Biochemist: The target is a MoaF-like domain-containing protein from Comamonadaceae, possibly a single domain of it: MNDDKTLPPFAGRTFEVRYGETMTALNIYAADGQTMRYEVTAGPFKGATAEVRYQAEALGPGLYALSWQEADQGTVVHVDDFEGGHSRSYYTTAGHDFVRMAGTLREVAAA

The starting design is a 71-residue minibinder: NALKKLVVKVAEQKGLKNLTPLGMTAYYMILMEAARKKLEKRFGKGNKKRIQEELDKLKSFTTEEILKYAN

Computed backbone of the complex, before any changes:
């Protein structure tokens, strides 16, 4: 549906998100503006990866709401401030548990 | 990886399988919060340094040791 829309500005770019000691990840946004692959680079699950199809909505300059469903049926909403360098992640599991992470967001070179 | 195996076991008890990295992280967070609440009951909520020390020890526990905190 939204694959015909203007590409989000983070398409084709890679960002590191750091949520305290819980999780650090690379979010690798594909050039298609629809797919993101993340790789956990720190935390108890370092080395794990996943690929998701997201939808993004601009909330203001550099500020986006991103949402997707994980392969395990969990539901994710991010509020990502690409200009201010902050990320908030809201995750509801398929088992109806709910967690929140907040942390930093910065652009990095593609691996 | 004892911690990863524990997270998987807890999720399986809820009927969940094949967790993604974010799903595993979510259950890790839930396990650590449950452990924090038990430690707060034991040591008092204001004893934050002691509670954090005990939480840090969980990272070095075997799977069997960690399971007693999840149950």

Where does it sit?

Structural biologist: Across target strands bearing Met23, Tyr38, Glu70, Tyr91, Asp97 and Val99, and loops bearing Phe45 and Asp72. All structures and binding outcomes here are computed, not measured.

Biochemist: Is the Met29Asp + Thr63Val + Leu67Arg mutant going to bind the target worse?

Structural biologist: No, far better by prediction, and it becomes the reference, the design later mutants build on and are compared with. In helix 3, Val63 now meets target Pro44 and Phe45, while Arg67 hydrogen-bonds to that proline's backbone and lies against the ring. Asp29 loses methionine's contacts with target Val99 and Met101, so helix 3 may supply the gain.

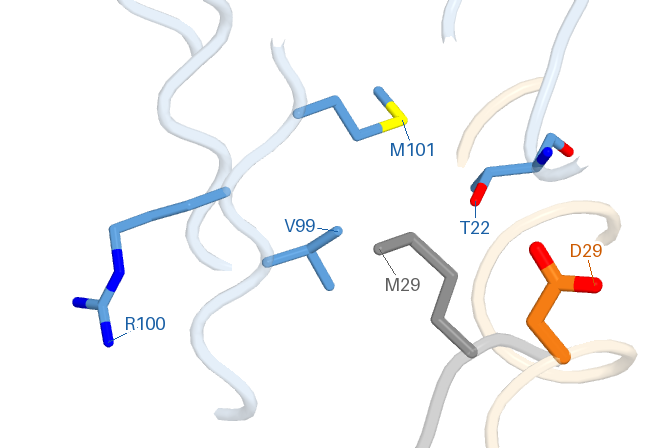
Met29Asp near target Thr22, Val99 and Met101, with the old side chain gray, the new orange and target residues blue. The close-ups each come from a single predicted structure, whose polar contacts are dashed; the discussion ignores those that don't recur across predictions.

Biochemist: What happens to binding with Leu22Val + Met24Lys + Asp29Thr?

Structural biologist: It is predicted to deteriorate sharply. In helix 2, Val22 loses target Met23, and Lys24 brings a charge beside target Phe45. Either could outweigh Thr29's new contact with target Val99.

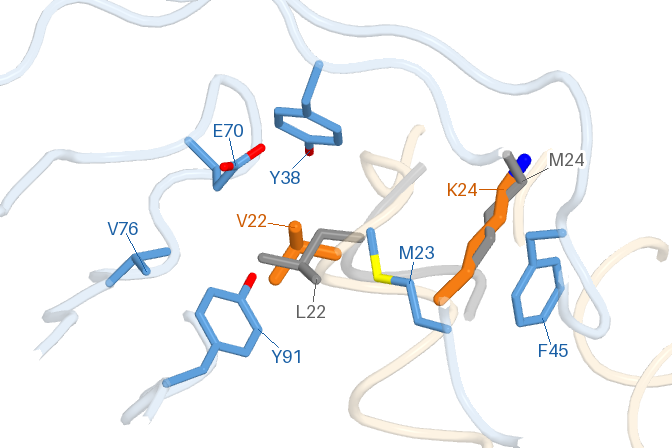
Leu22Val + Met24Lys near target Met23, Tyr38 and Phe45.

Biochemist: Would Lys14Met + Asp29Glu be a gain or a loss?

Structural biologist: A large predicted loss. Glu29 hydrogen-bonds to target Thr22, but neutral Met14 removes helix 1's salt bridge to target Asp97, a plausible cause.

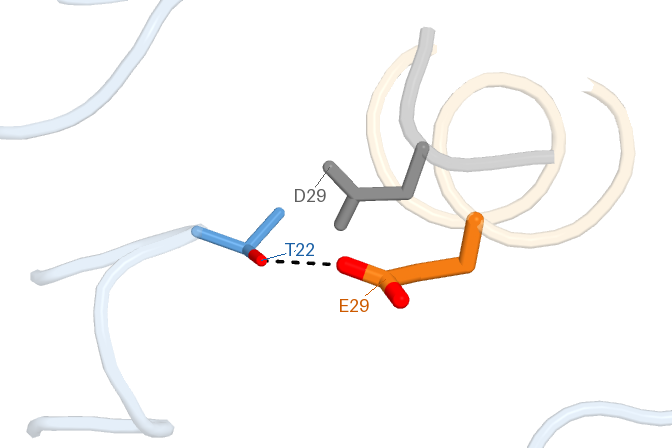
Asp29Glu beside target Thr22.

Biochemist: Will Leu22Ala + Ala34Val bind worse?

Structural biologist: Yes, worse in the prediction. Ala22 keeps the backbone hydrogen bond to target Tyr38 but falls short of target Met23 and Glu70. Position 34 makes no lasting target contact, so lost packing seems the likelier cause.

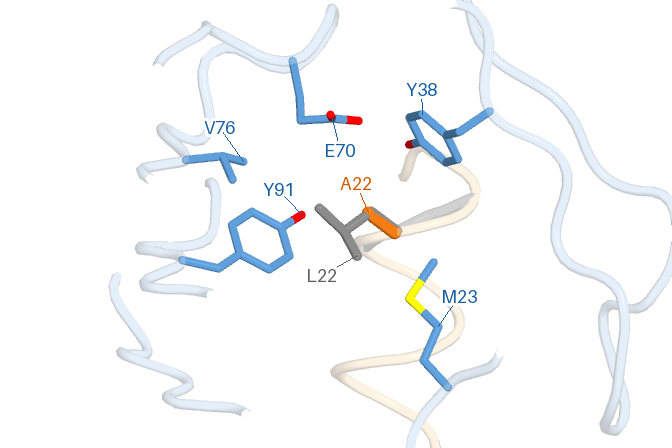
Leu22Ala near target Met23, Tyr38 and Glu70.

Biochemist: What happens when the binder carries Thr25Val + Ala26Val?

Structural biologist: Predicted binding improves, making this the reference. Val25 trades a hydroxyl for a methyl and adds target Thr22, Val40 and Phe45 to its Met23 contact. Val26 reaches target Val99 as well as Tyr91. Compact nonpolar groups seem to suit this largely hydrophobic patch, though neither mutation is tested alone.

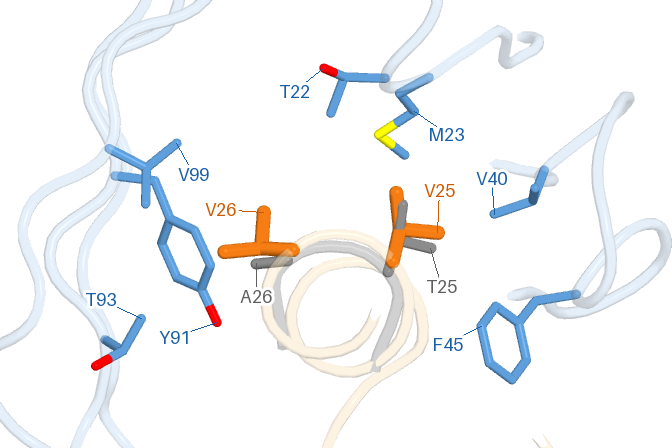
Thr25Val + Ala26Val near target Val40, Phe45, Tyr91 and Val99.

Biochemist: Is Val25Thr + Val26Ala + Arg67Leu a gain or a loss?

Structural biologist: A large computed loss. Thr25 releases target Val40 and Phe45, and binder positions 63 and 67 lose the Phe45 loop. Reverting only the valines would restore the previous reference, a smaller setback, which suggests Arg67 itself matters.

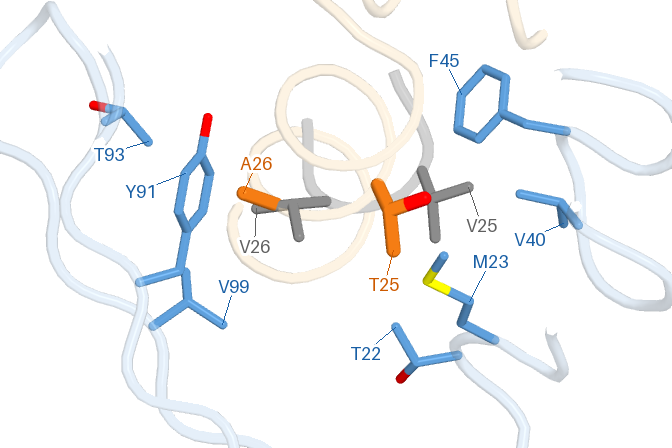
Val25Thr + Val26Ala near target Val40, Phe45 and Tyr91.

Biochemist: Is Lys14Asn + Thr20Asn + Tyr28Leu going to bind worse?

Structural biologist: Yes, far worse by prediction, with no reliable placement. In the reference, these positions meet target Asp97, the stretch from Glu70 to Asp72, and the Phe45 loop, respectively. Which mutation hurts is unclear.

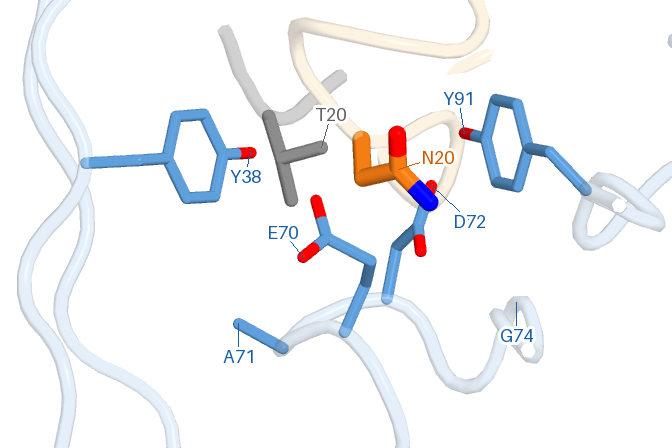
Thr20Asn, overlaid on the reference pose, near target Glu70 and Asp72.

Biochemist: What does Leu22Arg + Tyr27Glu do to binding?

Structural biologist: It is expected to stay about level, so the reference stands. Arg22's long side chain preserves leucine's contacts and adds a salt bridge to target Glu70. Glu27 still hydrogen-bonds to target Thr93 but sets a negative charge near target Asp97, tyrosine's other hydrogen-bond partner. The effects may cancel.

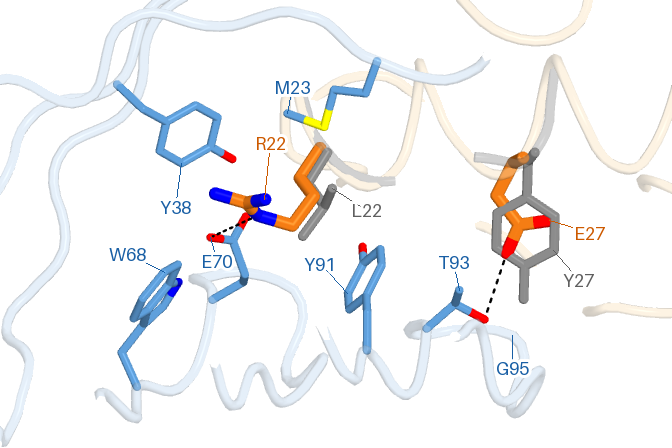
Leu22Arg + Tyr27Glu near target Tyr38, Glu70 and Thr93.

Biochemist: Gain or loss for Lys14His + Thr20Asn + Val26Trp?

Structural biologist: A heavy predicted loss. His14 replaces the salt bridge to target Asp97 with a hydrogen bond, and Trp26, perhaps too bulky, loses target Tyr91. Asn20's added hydrogen bond to target Tyr38 apparently cannot compensate.

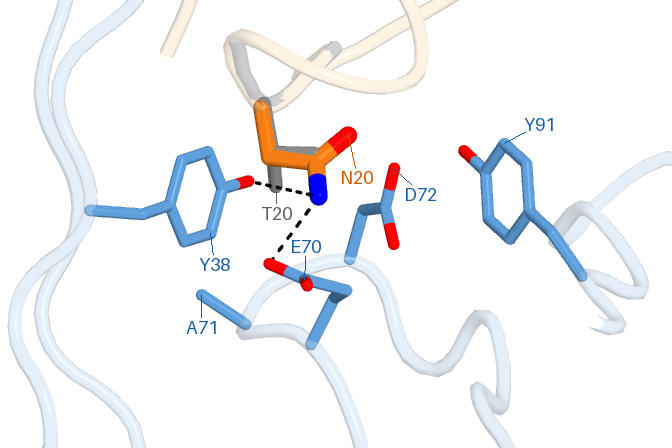
Thr20Asn near target Tyr38, Glu70 and Asp72.

Biochemist: Will Leu19Tyr + Pro21Leu + Val25Tyr bind worse?

Structural biologist: Yes, far worse as modelled, and its position is uncertain. In the reference, Leu19 only grazes target Asp72, whereas Pro21 nestles against target Tyr38 and Ala48 through Ala50, and Val25 occupies the hydrophobic patch. Larger residues may not fit those two places.

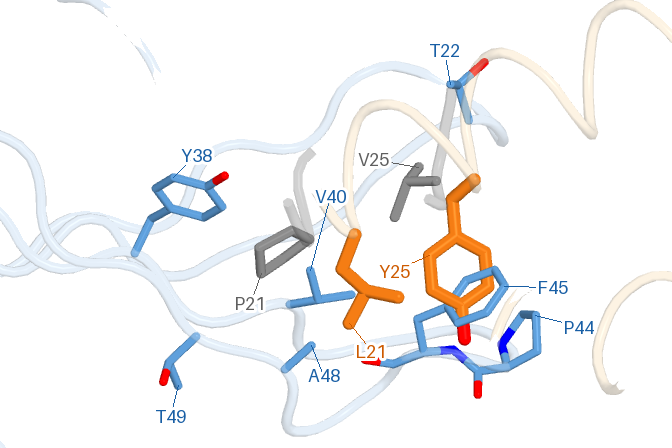
Pro21Leu + Val25Tyr, overlaid on the reference pose, near target Tyr38, Val40 and Phe45.

Biochemist: What happens with Leu22Tyr + Gly23Ala + Met24Phe?

Structural biologist: Predicted binding deteriorates greatly. Yet Tyr22 adds hydrogen bonds to target His78 and Ser89, Ala23 makes a backbone hydrogen bond to target Tyr91, and Phe24 reaches target Ala48. Val25 does lose target Phe45, but the contacts explain this result poorly.

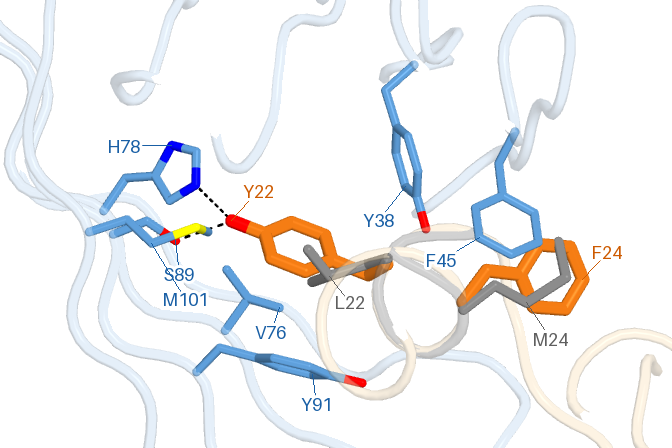
Leu22Tyr + Met24Phe near target Phe45, His78 and Ser89.

Biochemist: Would Leu22Val + Val26Met + Ile66Tyr be a gain or a loss?

Structural biologist: A large loss is expected. Val22 and Tyr66 keep their predecessors' partners and Met26 gains some, but Val25 loses target Thr22, Val63 loses target Pro44, and Lys14 no longer presses against target Asp97. Added bulk may shift the binder.

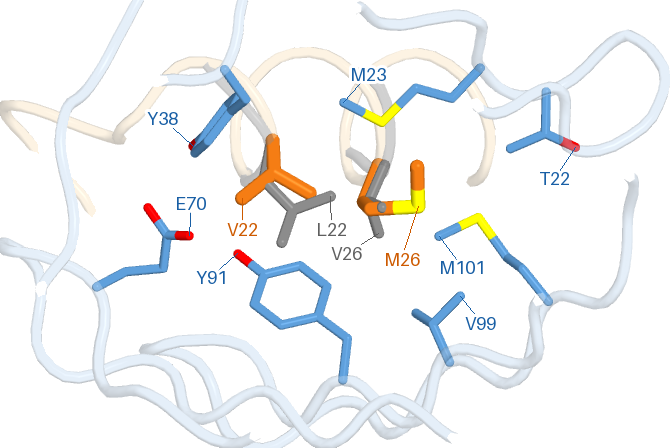
Leu22Val + Val26Met near target Met23, Tyr91 and Met101.

Biochemist: Does Leu16Val + Val26Ala + Arg67Leu bind worse?

Structural biologist: Yes, much worse by prediction. Loop residue Val16 finds target Asp72 and Ala94, but Ala26 loses target Val99, and binder positions 25, 63, 66 and 67 all leave target Phe45. That again suggests Arg67 secures helix 3.

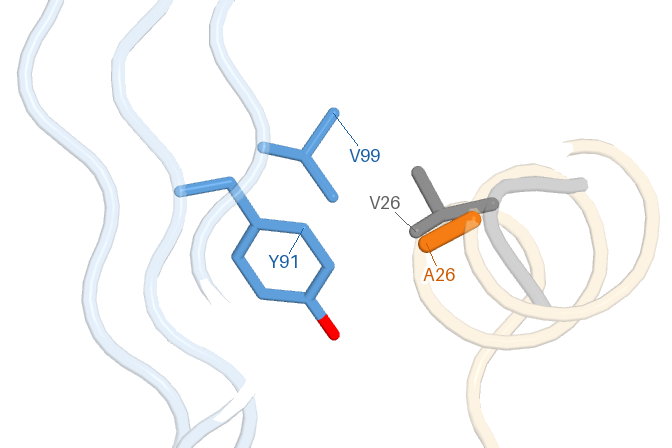
Val26Ala near target Tyr91 and Val99.

Biochemist: How does binding respond to Thr20His + Leu22Pro + Tyr27Phe?

Structural biologist: It is predicted to fall steeply, with no trustworthy pose. Proline lacks an amide hydrogen, which could break the backbone bond to target Tyr38. Phenylalanine lacks tyrosine's hydroxyl for target Thr93 and Asp97, and histidine may disturb threonine's bond to target Glu70.

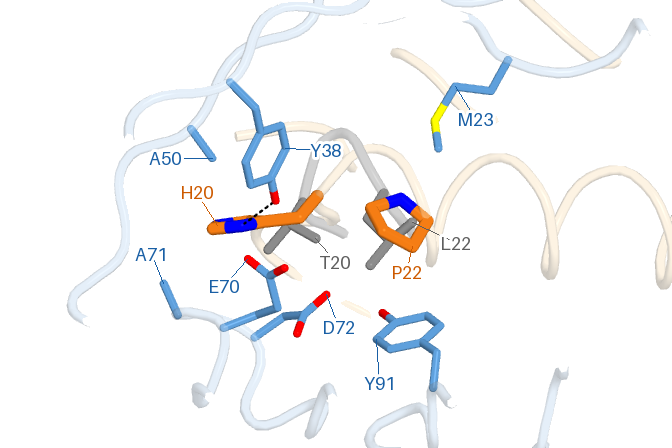
Thr20His + Leu22Pro near target Tyr38, Glu70 and Asp72.

Biochemist: Is Leu22Tyr + Asp29Tyr a gain or a loss?

Structural biologist: A large modelled loss. Tyr22 again hydrogen-bonds to target His78 and Ser89, and Tyr29 rests on target Thr22. The contacts offer no clear cause, though both Tyr22 mutants fare badly, hinting at a cost to accommodating the ring.

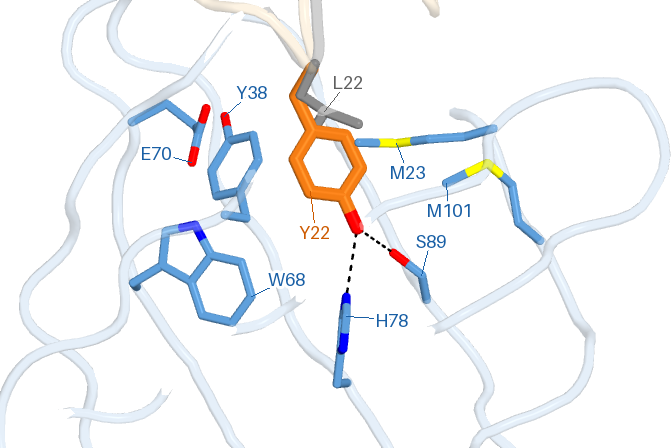
Leu22Tyr near target Tyr38, His78 and Ser89.

Biochemist: Is Leu19Phe + Leu22Ser going to bind worse?

Structural biologist: Yes, far worse as computed. Phe19 finds no stable partner. Ser22 adds a hydrogen bond to target Tyr38 but gives up packing against it and target Met23 and Glu70, probably a poor trade in this partly aromatic pocket.

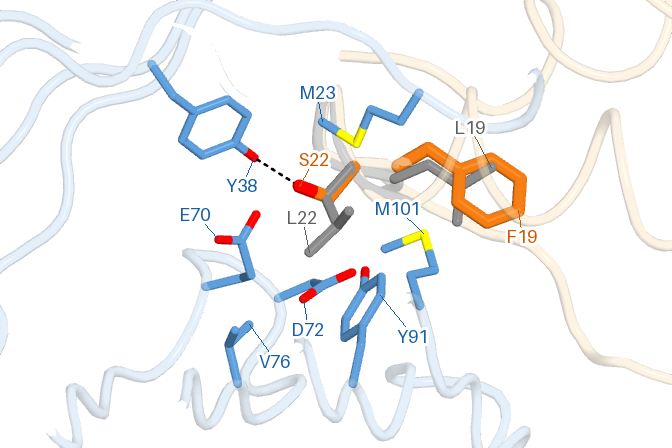
Leu19Phe + Leu22Ser near target Met23, Tyr38 and Asp72.

Biochemist: What happens with Asn18Ile + Met24Ile?

Structural biologist: Predicted binding deteriorates. Position 18 still only brushes target Asp72, and Ile24 keeps target Phe45, but binder Tyr28 loses target Pro44. Isoleucine's branching may disturb that neighbor one helical turn away.

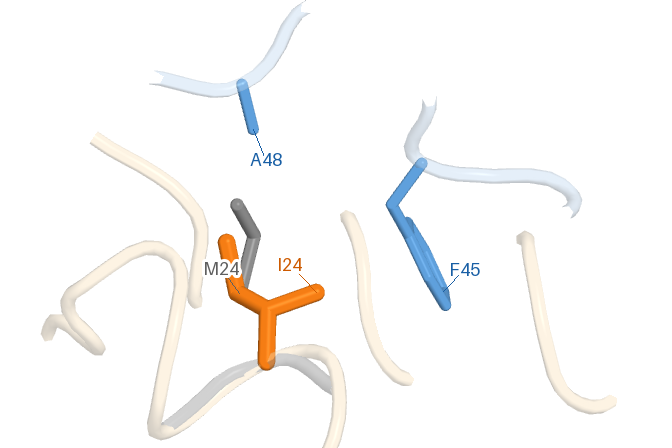
Met24Ile near target Phe45 and Ala48.

Biochemist: Which design is best overall?

Structural biologist: The one carrying Thr25Val + Ala26Val + Met29Asp + Thr63Val + Leu67Arg, confidently modelled and predicted to bind far better than the start: NALKKLVVKVAEQKGLKNLTPLGMVVYYDILMEAARKKLEKRFGKGNKKRIQEELDKLKSFTVEEIRKYAN

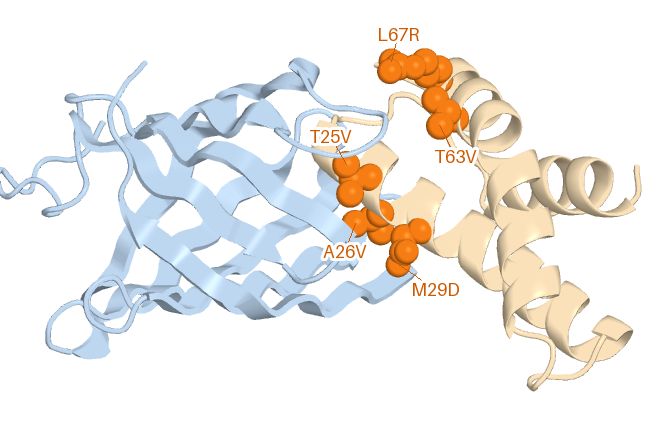
The whole final complex, target pale blue and binder pale orange, with side chains that differ from the start as orange spheres.

Biochemist: So what does this target want from a binder?

Structural biologist: The predictions favor a compact nonpolar face on helix 2: Pro21 and Leu22 against target Tyr38, with Val25 and Val26 covering target Met23, Val40, Tyr91 and Val99. Arginine may also serve at binder position 22. They favor surrounding target Phe45 with Met24, Tyr28, Val63, Ile66 and Arg67, the arginine also bonding to that loop's backbone. The target's acidic residues seem to want polar partners: Thr20 for Glu70, and Lys14 and Tyr27 for Asp97.

They disfavor small residues or tyrosine at binder position 22, bulk at 25 and 26, and giving up Lys14 or Arg67. Because the mutations come in groups, these preferences are inferences, and extra contacts alone do not guarantee better predicted binding.